# Reading a Binder Against a Phage Tail Assembly Protein, Swap by Swap

The target is a phage tail assembly protein from *Acinetobacter*, possibly a single domain of it. Proteins of this class help build the tail of a bacteriophage.

Target sequence: MNAKTKEISLTQGFTRGELKITTITLQRPNTGHCRGLNLKDVLSFEINALAVLLPRITQPSMTSQDVYELELMDTLKIAEAITGFLENTESSPSV

The binder is a minibinder of 65 residues, two helices joined by a short loop.

Starting design: MNFKGLSEEELKEEMKKEIREIRKLFNKNMEKIGKKLKSKEEKELHERVVKKFNKIMEKLLKELD

Structure prediction before any mutation:
Amino acid sequence: MNAKTKEISLTQGFTRGELKITTITLQRPNTGHCRGLNLKDVLSFEINALAVLLPRITQPSMTSQDVYELELMDTLKIAEAITGFLENTESSPSV
Amino acid sequence: MNFKGLSEEELKEEMKKEIREIRKLFNKNMEKIGKKLKSKEEKELHERVVKKFNKIMEKLLKELD
């Protein structure tokens, strides 16, 4: 079966209190996670859409401010993971 | 405007238009990121993400042909 989550090792990560978070688990987005979002913006990685989506699908949860402050390398790592969810949906057994 | 009874061909063309628009927006957003990248590692990851995304989009377009 296709994975429902993806673990990501961030280079810089983000801070929660005095703790630096460099490992997050990203959930495969569902329609509920995308509520109120324009799917074209989500699928094209528009930053304001990501700032709403990522808090809903990350553990530990990111805030919108964490998303806006991501280093570019970490943004790209997250983008790669989300793109990977798109690729994996096509592997479902048929018949 | 009458959306009921769209033919299979008309629905496919609408889906293709949506996919092309998403690719356009994606490439625009990735170009902005690409201009800011400095390290070799960042540039290699950027290229990999762009290639993977566009390969997926091309496969979807071919399945609608």

The site on the target has two parts. One is the end of a helix (Lys40, Asp41, Leu43, Ser44) running into a loop (Phe45, Glu46). The other is a longer helix, from Leu72 through Met73, Leu76, Lys77, Ala79, Glu80 and Thr83 to Leu86 and Glu87, with Glu90 in the loop beyond. It is a greasy surface fringed with charge, mostly acidic.

In the starting model, binder helix 1 covered the first part: Glu18 paired with target Lys40, Ile22 and Phe26 sat against Leu43, Ser44 and Phe45, and Asn29 hydrogen-bonded to the backbone of Ser44. Binder helix 2 lay along the long target helix, with Leu45, Val49, Phe53 and Ile56 supplying greasy contacts and Arg48, Lys52 and Lys59 reaching acidic residues.

Every structure and every binding effect described here was computed, not observed in an experiment. Each mutant is compared with the reference, meaning the best design so far.

## p.Glu18Asp + p.Met30Phe + p.Val49Ile

This triple mutant was computed to be favorable and became the new reference. On binder helix 1, Asp18 kept the salt bridge to target Lys40, and Phe30 still lay against target Phe45, now as an aromatic ring. On helix 2, Val49 had touched Ala79 and Glu80; Ile49 touched both and also reached Leu76. Contacts from binder Ile33 to Leu76 and from Phe53 to Thr83 were lost. The larger Ile49 side chain probably suited this greasy stretch, though the three swaps came together and none can claim the gain alone.

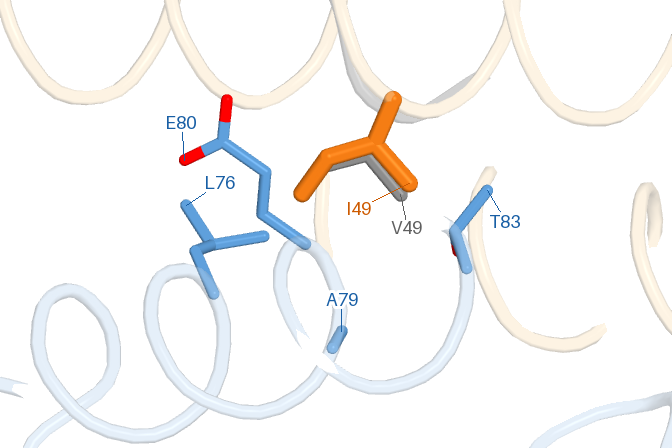
p.Val49Ile is shown with the old side chain in gray, the new one in orange and target residues Leu76, Ala79, Glu80 and Thr83 in blue. Throughout, dashed lines are the polar contacts of just the one model drawn; the discussion ignores those that don't recur across predictions.

## p.Leu25Arg + p.His46Leu + p.Phe53His

This mutant was inferior by the score, and the reference stayed as it was. Leu25, on helix 1, had made only faint contact with the target; Arg25 formed salt bridges with target Asp41 and Glu46. Leu46 kept the contact with Leu76 that His46 had made. At position 53, on helix 2, Phe had packed against Leu43, Phe45 and Leu86, whereas the His side chain hydrogen-bonded to the backbone of Leu43. The loss of that greasy packing may have outweighed the new charge pairs, but the trial doesn't separate the swaps.

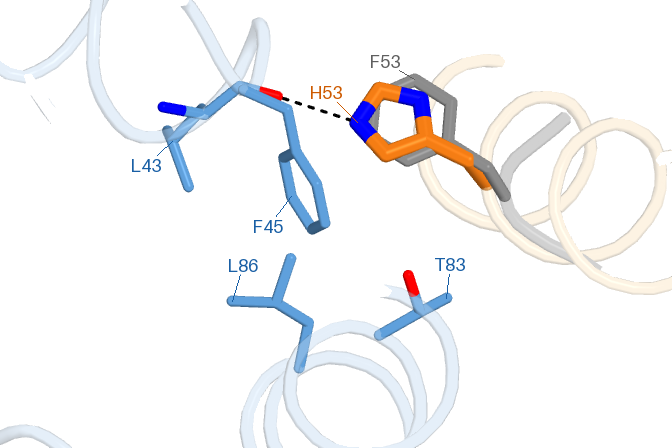
p.Phe53His is shown beside target residues Leu43, Phe45, Thr83 and Leu86.

## p.Lys28Gln + p.His46Leu + p.Phe53His

Here the mutant was predicted to bind far worse than the reference, which was kept. Positions 46 and 53 changed exactly as in the previous mutant, with the same exchange of Phe53 packing for a hydrogen bond to the Leu43 backbone. Position 28, on helix 1, had no steady target contact as Lys or as Gln. Binder Glu21 also lost its packing on target Lys40. This time no Arg25 was present to pair with the acidic residues, which may be part of why the deficit was larger.

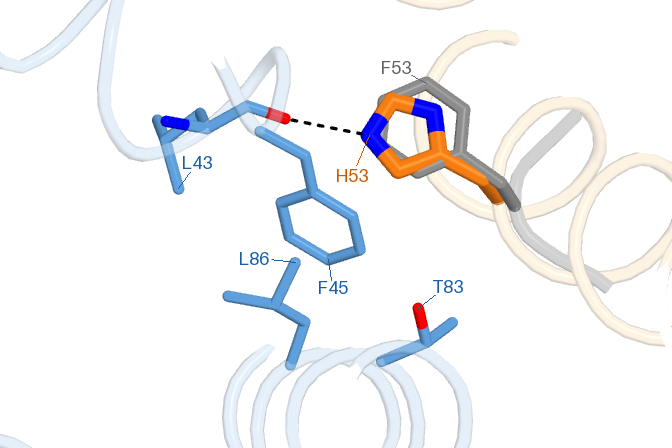
p.Phe53His is shown in this mutant's model, with target residues Leu43, Phe45, Thr83 and Leu86.

## p.Lys36Pro + p.Lys52Met + p.Phe53Tyr

This combination came out behind in the prediction, and the reference was unchanged. Pro36, near the end of helix 1, still touched target Leu72. Met52, on helix 2, kept the contact with Thr83 but lost the salt bridge Lys52 had made with Glu87, as expected when a charged side chain becomes a neutral one. Tyr53 hydrogen-bonded to the backbone of Leu43 and touched Thr83 and Leu86, but no longer packed on Phe45. Binder Lys59 also lost its salt bridge with Glu90. Weaker pairing with the acidic end of the site is a plausible reason for the result.

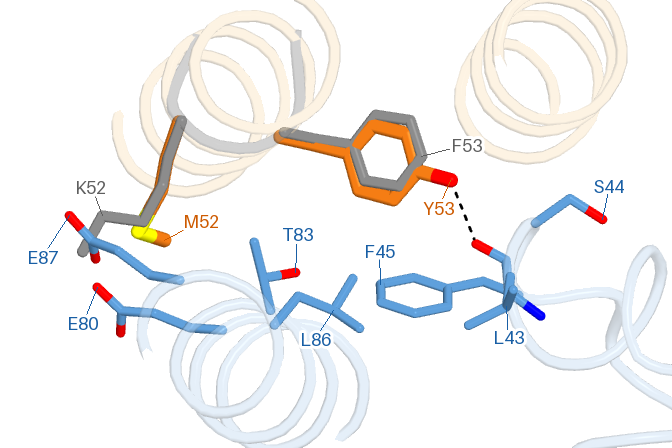
p.Phe53Tyr and p.Lys52Met are shown with target residues Leu43, Ser44, Phe45, Glu80, Thr83, Leu86 and Glu87.

## p.Phe26Asp + p.Glu41Val + p.Leu45Ile

This mutant was computed to be strongly unfavorable, so the reference stood. In the reference, Phe26 on helix 1 packed on target Ser44 and Phe45, Glu41 on helix 2 lay against Met73, and Leu45 covered Met73, Leu76, Lys77 and Glu80. The model of the mutant could not place the binder dependably, so there are no new contacts to read. Putting a negative charge where Phe26 had met a greasy ring is the likeliest problem, though the other two swaps may have contributed.

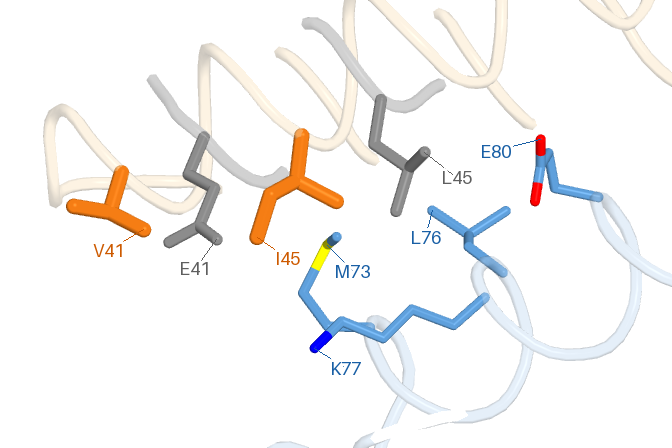
p.Leu45Ile and p.Glu41Val are shown near target residues Met73, Leu76, Lys77 and Glu80.

## p.Glu21Lys + p.Leu25His + p.Phe26Thr

By the score, this mutant was far inferior to the reference, which was retained. All three positions are on helix 1. Glu21 had formed a salt bridge with target Lys40, Leu25 had grazed Lys40 and Ser44, and Phe26 had packed on Ser44 and Phe45. No trustworthy pose emerged for the mutant. Lys21 would set a positive charge facing the positive Lys40, which probably hurt; the small, polar Thr26 may have hurt as well.

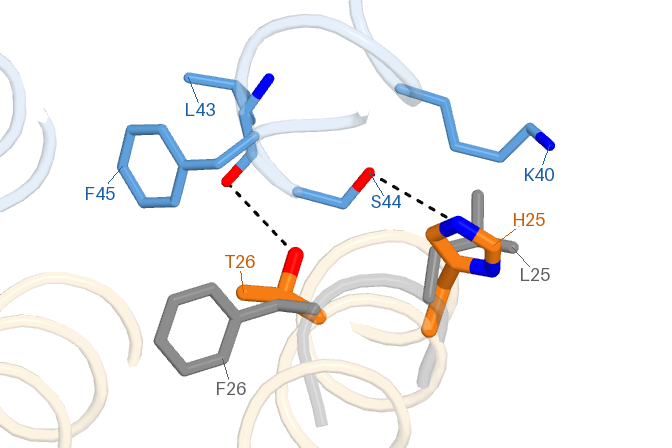
p.Phe26Thr and p.Leu25His are shown with target residues Lys40, Leu43, Ser44 and Phe45.

## p.Glu21Met + p.Asn29Arg + p.Phe30Lys

The prediction put this mutant far behind, and the reference did not change. These swaps, again on helix 1, replaced the Glu21 salt bridge to target Lys40, the Asn29 side-chain hydrogen bond to the backbone of Ser44, and the packing of Phe30 on Phe45. The binder's placement was too uncertain to show what took their place. A reasonable inference is that neutral Met21 could not keep the charge pair, but the three losses cannot be ranked.

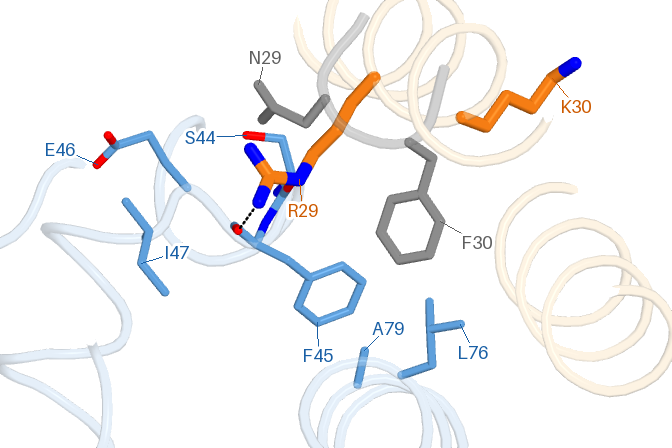
p.Asn29Arg and p.Phe30Lys are shown with target residues Ser44, Phe45, Glu46, Ile47, Leu76 and Ala79.

## p.Glu42Asn + p.Phe53Ile + p.Glu63Gln

This mutant was predicted to bind much worse, leaving the reference in place. On helix 2, Glu42 had packed on target Met73, Phe53 had filled the space among Leu43, Phe45 and Leu86, and Glu63 had only brushed Glu90. The mutant gave no reliable pose. Ile53 is greasy but lacks the aromatic ring, so it may have filled that space less well; Asn42 could also have mattered.

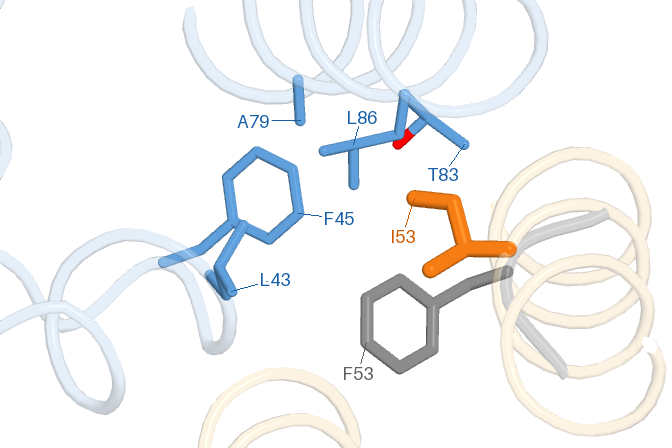
p.Phe53Ile, laid onto the earlier design's pose, is shown with target residues Leu43, Phe45, Ala79, Thr83 and Leu86.

## p.Asp18Thr + p.Leu25Lys + p.Leu37Lys

Again the mutant was computed to be far worse than the reference, which was kept. This time the pose could be read. Thr18 lost the salt bridge to target Lys40 and made only slight contact with it. Lys25 gained a salt bridge with Asp41 but also lay against the like-charged Lys40. In the loop, Leu37 had packed on Leu72 and Leu76; Lys37 only grazed Leu72. One new charge pair seems not to have paid for losing another along with greasy packing.

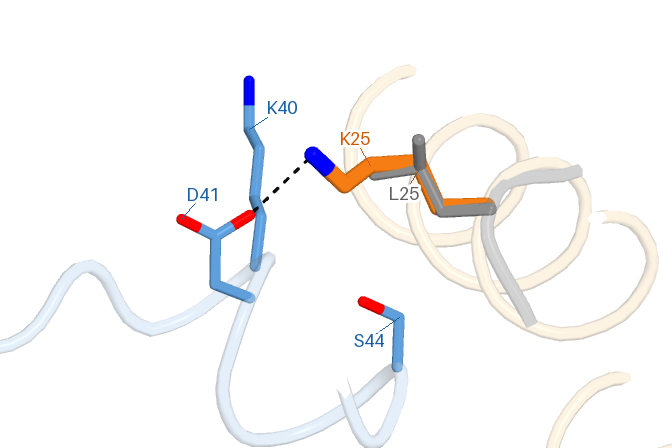
p.Leu25Lys is shown with target residues Lys40, Asp41 and Ser44.

## p.Lys36Glu + p.Glu42Val + p.Leu45Glu

This one fell well behind in the prediction, and the reference held. Lys36 on helix 1 had touched target Leu72; Glu42 on helix 2 had touched Met73; Leu45 had covered Met73, Leu76, Lys77 and Glu80. The mutant could not be placed with confidence. Glu45 would bring a negative charge to a largely greasy patch that also holds the acidic Glu80, a likely source of trouble, although the trial does not isolate it.

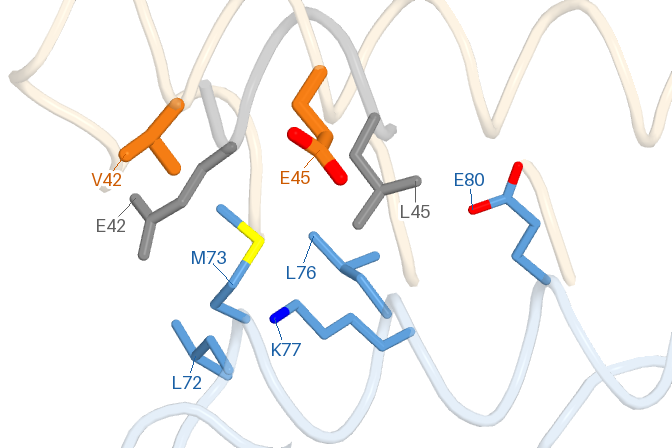
p.Leu45Glu and p.Glu42Val are shown with target residues Leu72, Met73, Leu76, Lys77 and Glu80.

## p.Leu37Lys + p.Glu41Tyr + p.Glu42Val

The result was strongly unfavorable by computation, and the reference remained. Loop residue Leu37 had packed on target Leu72 and Leu76, while Glu41 and Glu42, at the start of helix 2, had both lain against Met73. The modelled pose was not dependable. Lys37 would again swap a greasy side chain for a charged one against two leucines, which may explain part of the loss. The shares of Tyr41 and Val42 are unknown.

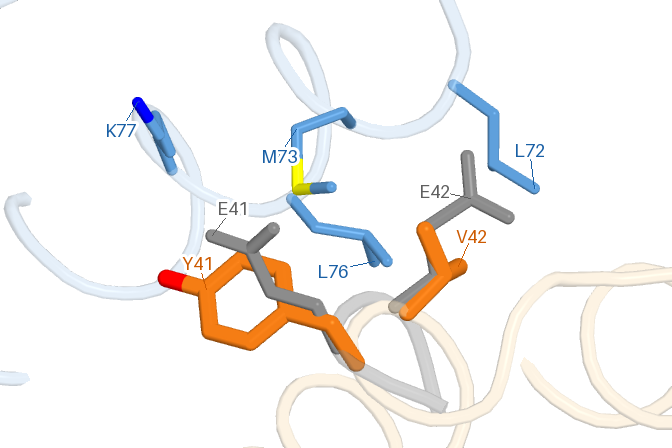
p.Glu42Val and p.Glu41Tyr are shown with target residues Leu72, Met73, Leu76 and Lys77.

## p.Ile22Trp + p.Asn29His + p.Lys52Thr

Far inferior by the score, this mutant left the reference as it was. Ile22 on helix 1 had nestled against target Lys40 and Leu43, Asn29 had hydrogen-bonded to the backbone of Ser44, and Lys52 on helix 2 had paired with Glu87. No clear pose came out of the model. Trp22 is much bulkier than Ile22 and may not have fitted the same space; Thr52, being uncharged, could not keep the salt bridge.

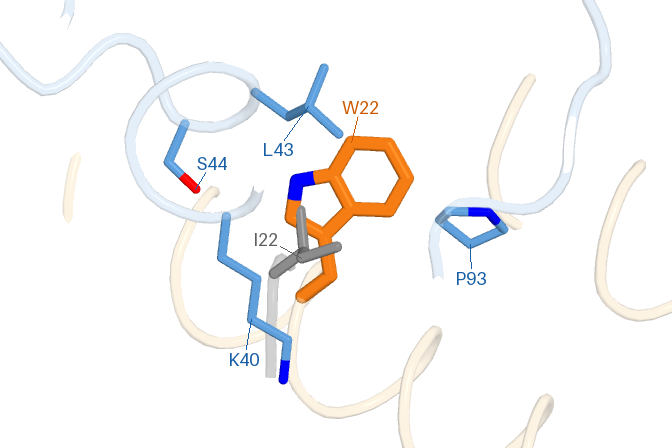
p.Ile22Trp is shown with target residues Lys40, Leu43, Ser44 and Pro93.

## p.Ile22Glu + p.Leu37Val + p.Leu45Met

This mutant, too, was predicted to bind far worse, with no change of reference. Ile22 had packed on target Lys40 and Leu43, Leu37 on Leu72 and Leu76, and Leu45 on Met73, Leu76, Lys77 and Glu80. The new arrangement could not be resolved. Val37 and Met45 stay greasy, so the charge of Glu22 next to Leu43 is the most obvious suspect, but changes of size at the other two positions cannot be excluded.

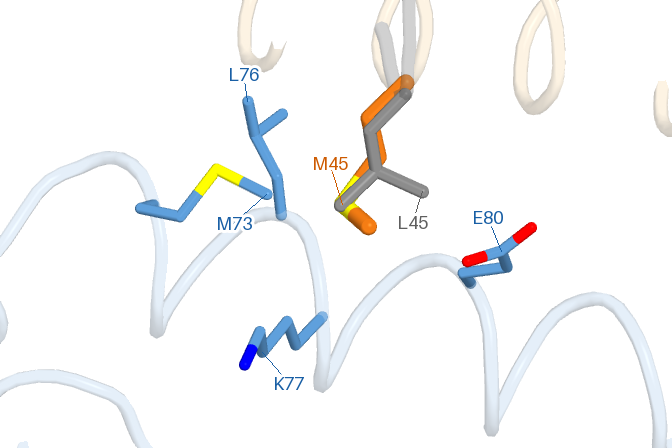
p.Leu45Met is shown with target residues Met73, Leu76, Lys77 and Glu80.

## p.Glu21Gln + p.Leu60Gln + p.Glu63Asn

This mutant came out level with the reference, which was therefore kept. Gln21, on helix 1, exchanged the salt bridge with target Lys40 for a hydrogen bond and still packed on it. Near the end of helix 2, Leu60 and Glu63 had only skimmed Glu90, and their replacements made no steady contact. Binder Lys59 also lost its salt bridge with Glu90. The even result suggests that these edge contacts added little to the prediction.

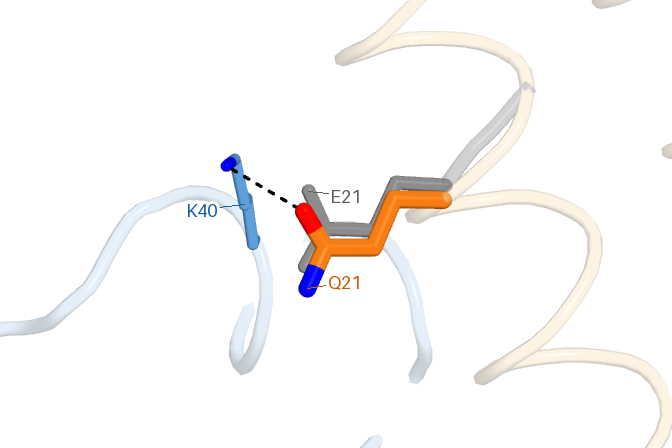
p.Glu21Gln is shown with target residue Lys40.

## p.Phe26Arg + p.His46Ile + p.Ile56His

The mutant was computed to be far worse, and the reference stayed. Phe26 on helix 1 had packed on target Ser44 and Phe45; on helix 2, His46 had touched Leu76 and Ile56 had lain against Leu86 and Glu87. The binder could not be placed reliably. Arg26 would set a long charged chain where an aromatic ring had packed, and His56 is more polar than Ile56. Either may have cost affinity in the model.

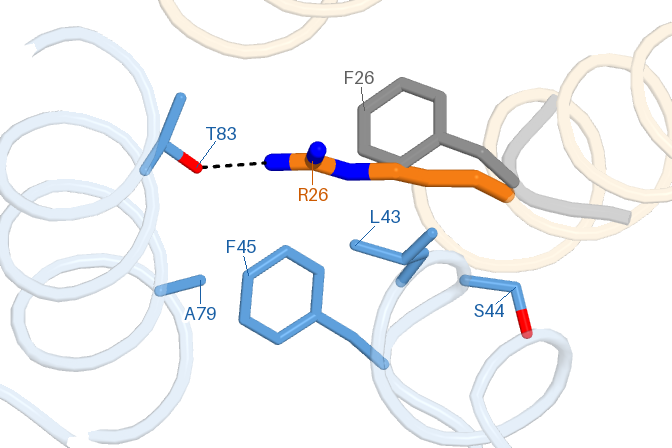
p.Phe26Arg is shown with target residues Leu43, Ser44, Phe45, Ala79 and Thr83.

## p.Lys24Arg + p.Leu25Arg + p.Phe53His

This mutant came out ahead in the prediction and became the new reference. Arg25 packed on target Lys40, Ser44 and Glu46 and formed salt bridges with Asp41 and Glu46, where Leu25 had made only faint contact. His53 gave up the packing of Phe53 for a side-chain hydrogen bond to the backbone of Leu43. The backbone of binder Ile22 now hydrogen-bonded to Ser44, Asn29 added a hydrogen bond to Glu46, and Phe30 reached Ala79, while Glu21 no longer packed on Lys40.

A positive Arg25 facing two acidic residues is the likeliest help. Still, Arg25 and His53 had come out behind when paired with Leu46, so their partners matter. Position 24 had no steady target contact as Lys or Arg, so the contacts don't show what Arg24 contributed.

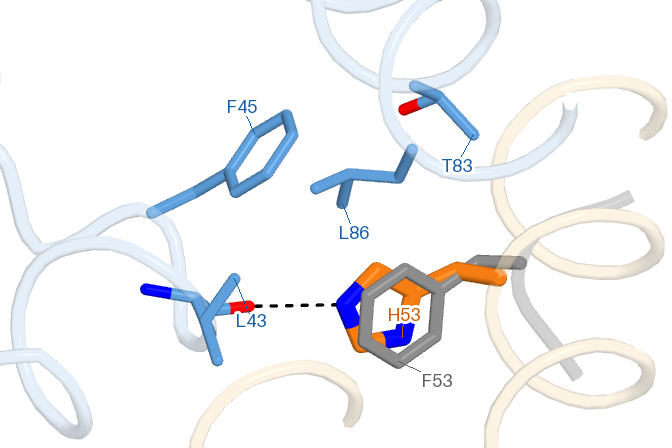
p.Phe53His is shown in the model with Arg24 and Arg25, beside target residues Leu43, Phe45, Thr83 and Leu86.

## p.Ile33Val + p.Glu42Ser + p.Ile56Arg

Measured against the new reference, this mutant was far inferior by the score and was not carried forward. Val33, like Ile33, only grazed target Leu76. Ser42 weakened the packing of Glu42 on Met73 and Leu76, and Arg56 replaced the Ile56 contacts with Leu86 and Glu87 by slight ones with Thr83 and Glu87. The Arg25 salt bridge with Glu46 and the hydrogen bonds from Ile22 and Asn29 were also lost. Replacing greasy Ile56 with a charged side chain beside Leu86 probably contributed.

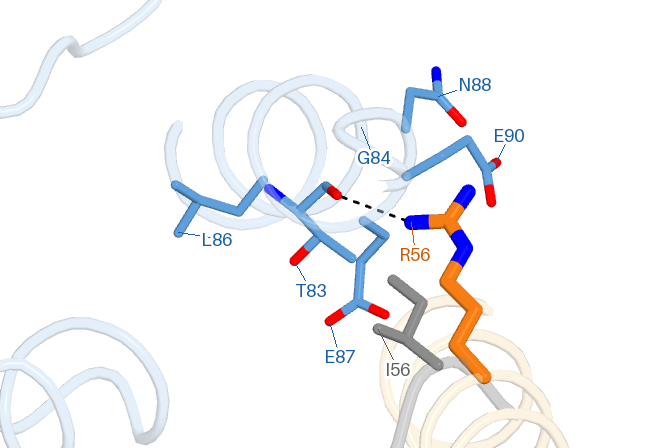
p.Ile56Arg is shown with target residues Thr83, Gly84, Leu86, Glu87, Asn88 and Glu90.

## p.Glu42His + p.His53Phe + p.Lys59Asp

This mutant was predicted to bind far worse, and the reference stood. Phe53 regained its packing on target Leu43, Phe45 and Leu86 but lost the hydrogen bond to the Leu43 backbone. His42 kept Met73 but not Leu76, and Asp59 lost the faint touch Lys59 had made on Glu90. On helix 1, the Ile22 backbone hydrogen bond to Ser44 and the Arg25 salt bridge with Glu46 disappeared. Asp59 would also place a negative charge near the acidic Glu90, a possible penalty; the cost of restoring Phe53 cannot be singled out.

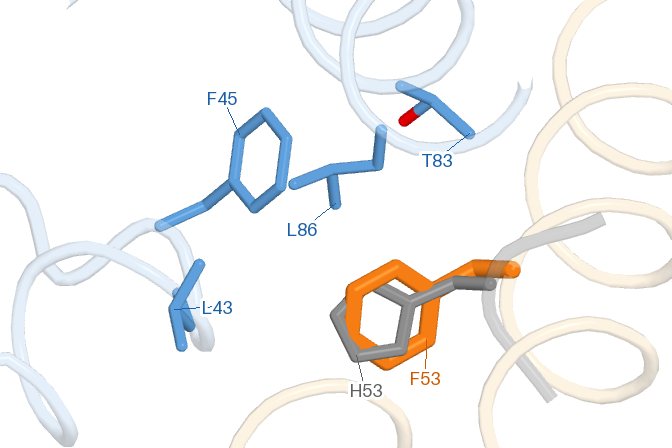
p.His53Phe is shown with target residues Leu43, Phe45, Thr83 and Leu86.

## The best design

The overall best was the p.Lys24Arg + p.Leu25Arg + p.Phe53His mutant, which also carried p.Glu18Asp, p.Met30Phe and p.Val49Ile. It was predicted to bind better than the starting design, with a confidently modelled interface.

Final design: MNFKGLSEEELKEEMKKDIREIRRRFNKNFEKIGKKLKSKEEKELHERIVKKHNKIMEKLLKELD

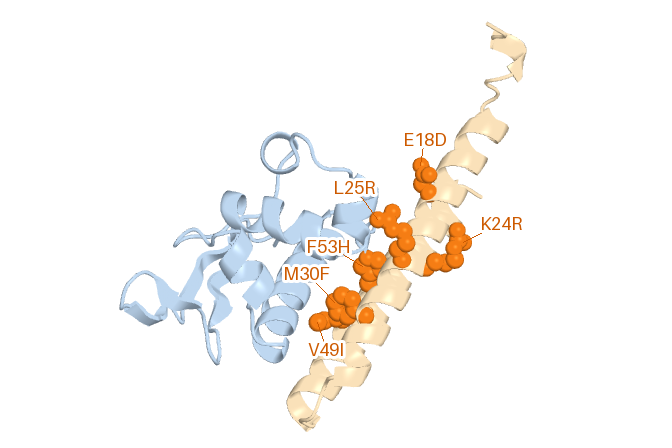
The whole final complex is shown with the target in pale blue, the binder in pale orange and the side chains that differ from the start as orange spheres.

## What this target wants from a binder

The predictions favor a greasy core on both binder helices. Phe26 and Phe30 serve target Phe45, Ile22 serves Leu43, Leu37 and Leu45 cover the Leu72 to Leu76 stretch, Ile49 extends to Ala79, and Ile56 meets Leu86. Every mutant that changed position 22, 26, 37, 45 or 56 came out far behind, including those with the greasy replacements Trp22, Val37, Ile45 and Met45. Size and shape may therefore matter as well as greasiness, but companion swaps leave that unproven.

Around this core, the predictions favor charges opposite to the target's. Asp18 suits Lys40, Arg25 suits Asp41 and Glu46, and Arg48 and Lys52 suit Glu80 and Glu87. Arg48 was never varied. Opposite charge alone was not enough: Lys25 paired with Asp41 in a mutant that still fell far behind. Position 21 accepted Gln without a computed loss in the one mutant that tried it, whereas Lys21 and Met21 appeared only in poor ones.

Polar contacts also have a place. Asn29 reaches the backbone of Ser44, and both mutants that replaced it did badly. His53 reaches the backbone of Leu43, but its value depended on its partners. Glu42 packs near Met73, and every mutant that changed it was far behind, though never on its own.

What the predictions advise against is charge set into the greasy core, like charges facing Lys40 or the acidic residues, and the loss of several core contacts at once. Testing the swaps singly would show which of these lessons hold by themselves.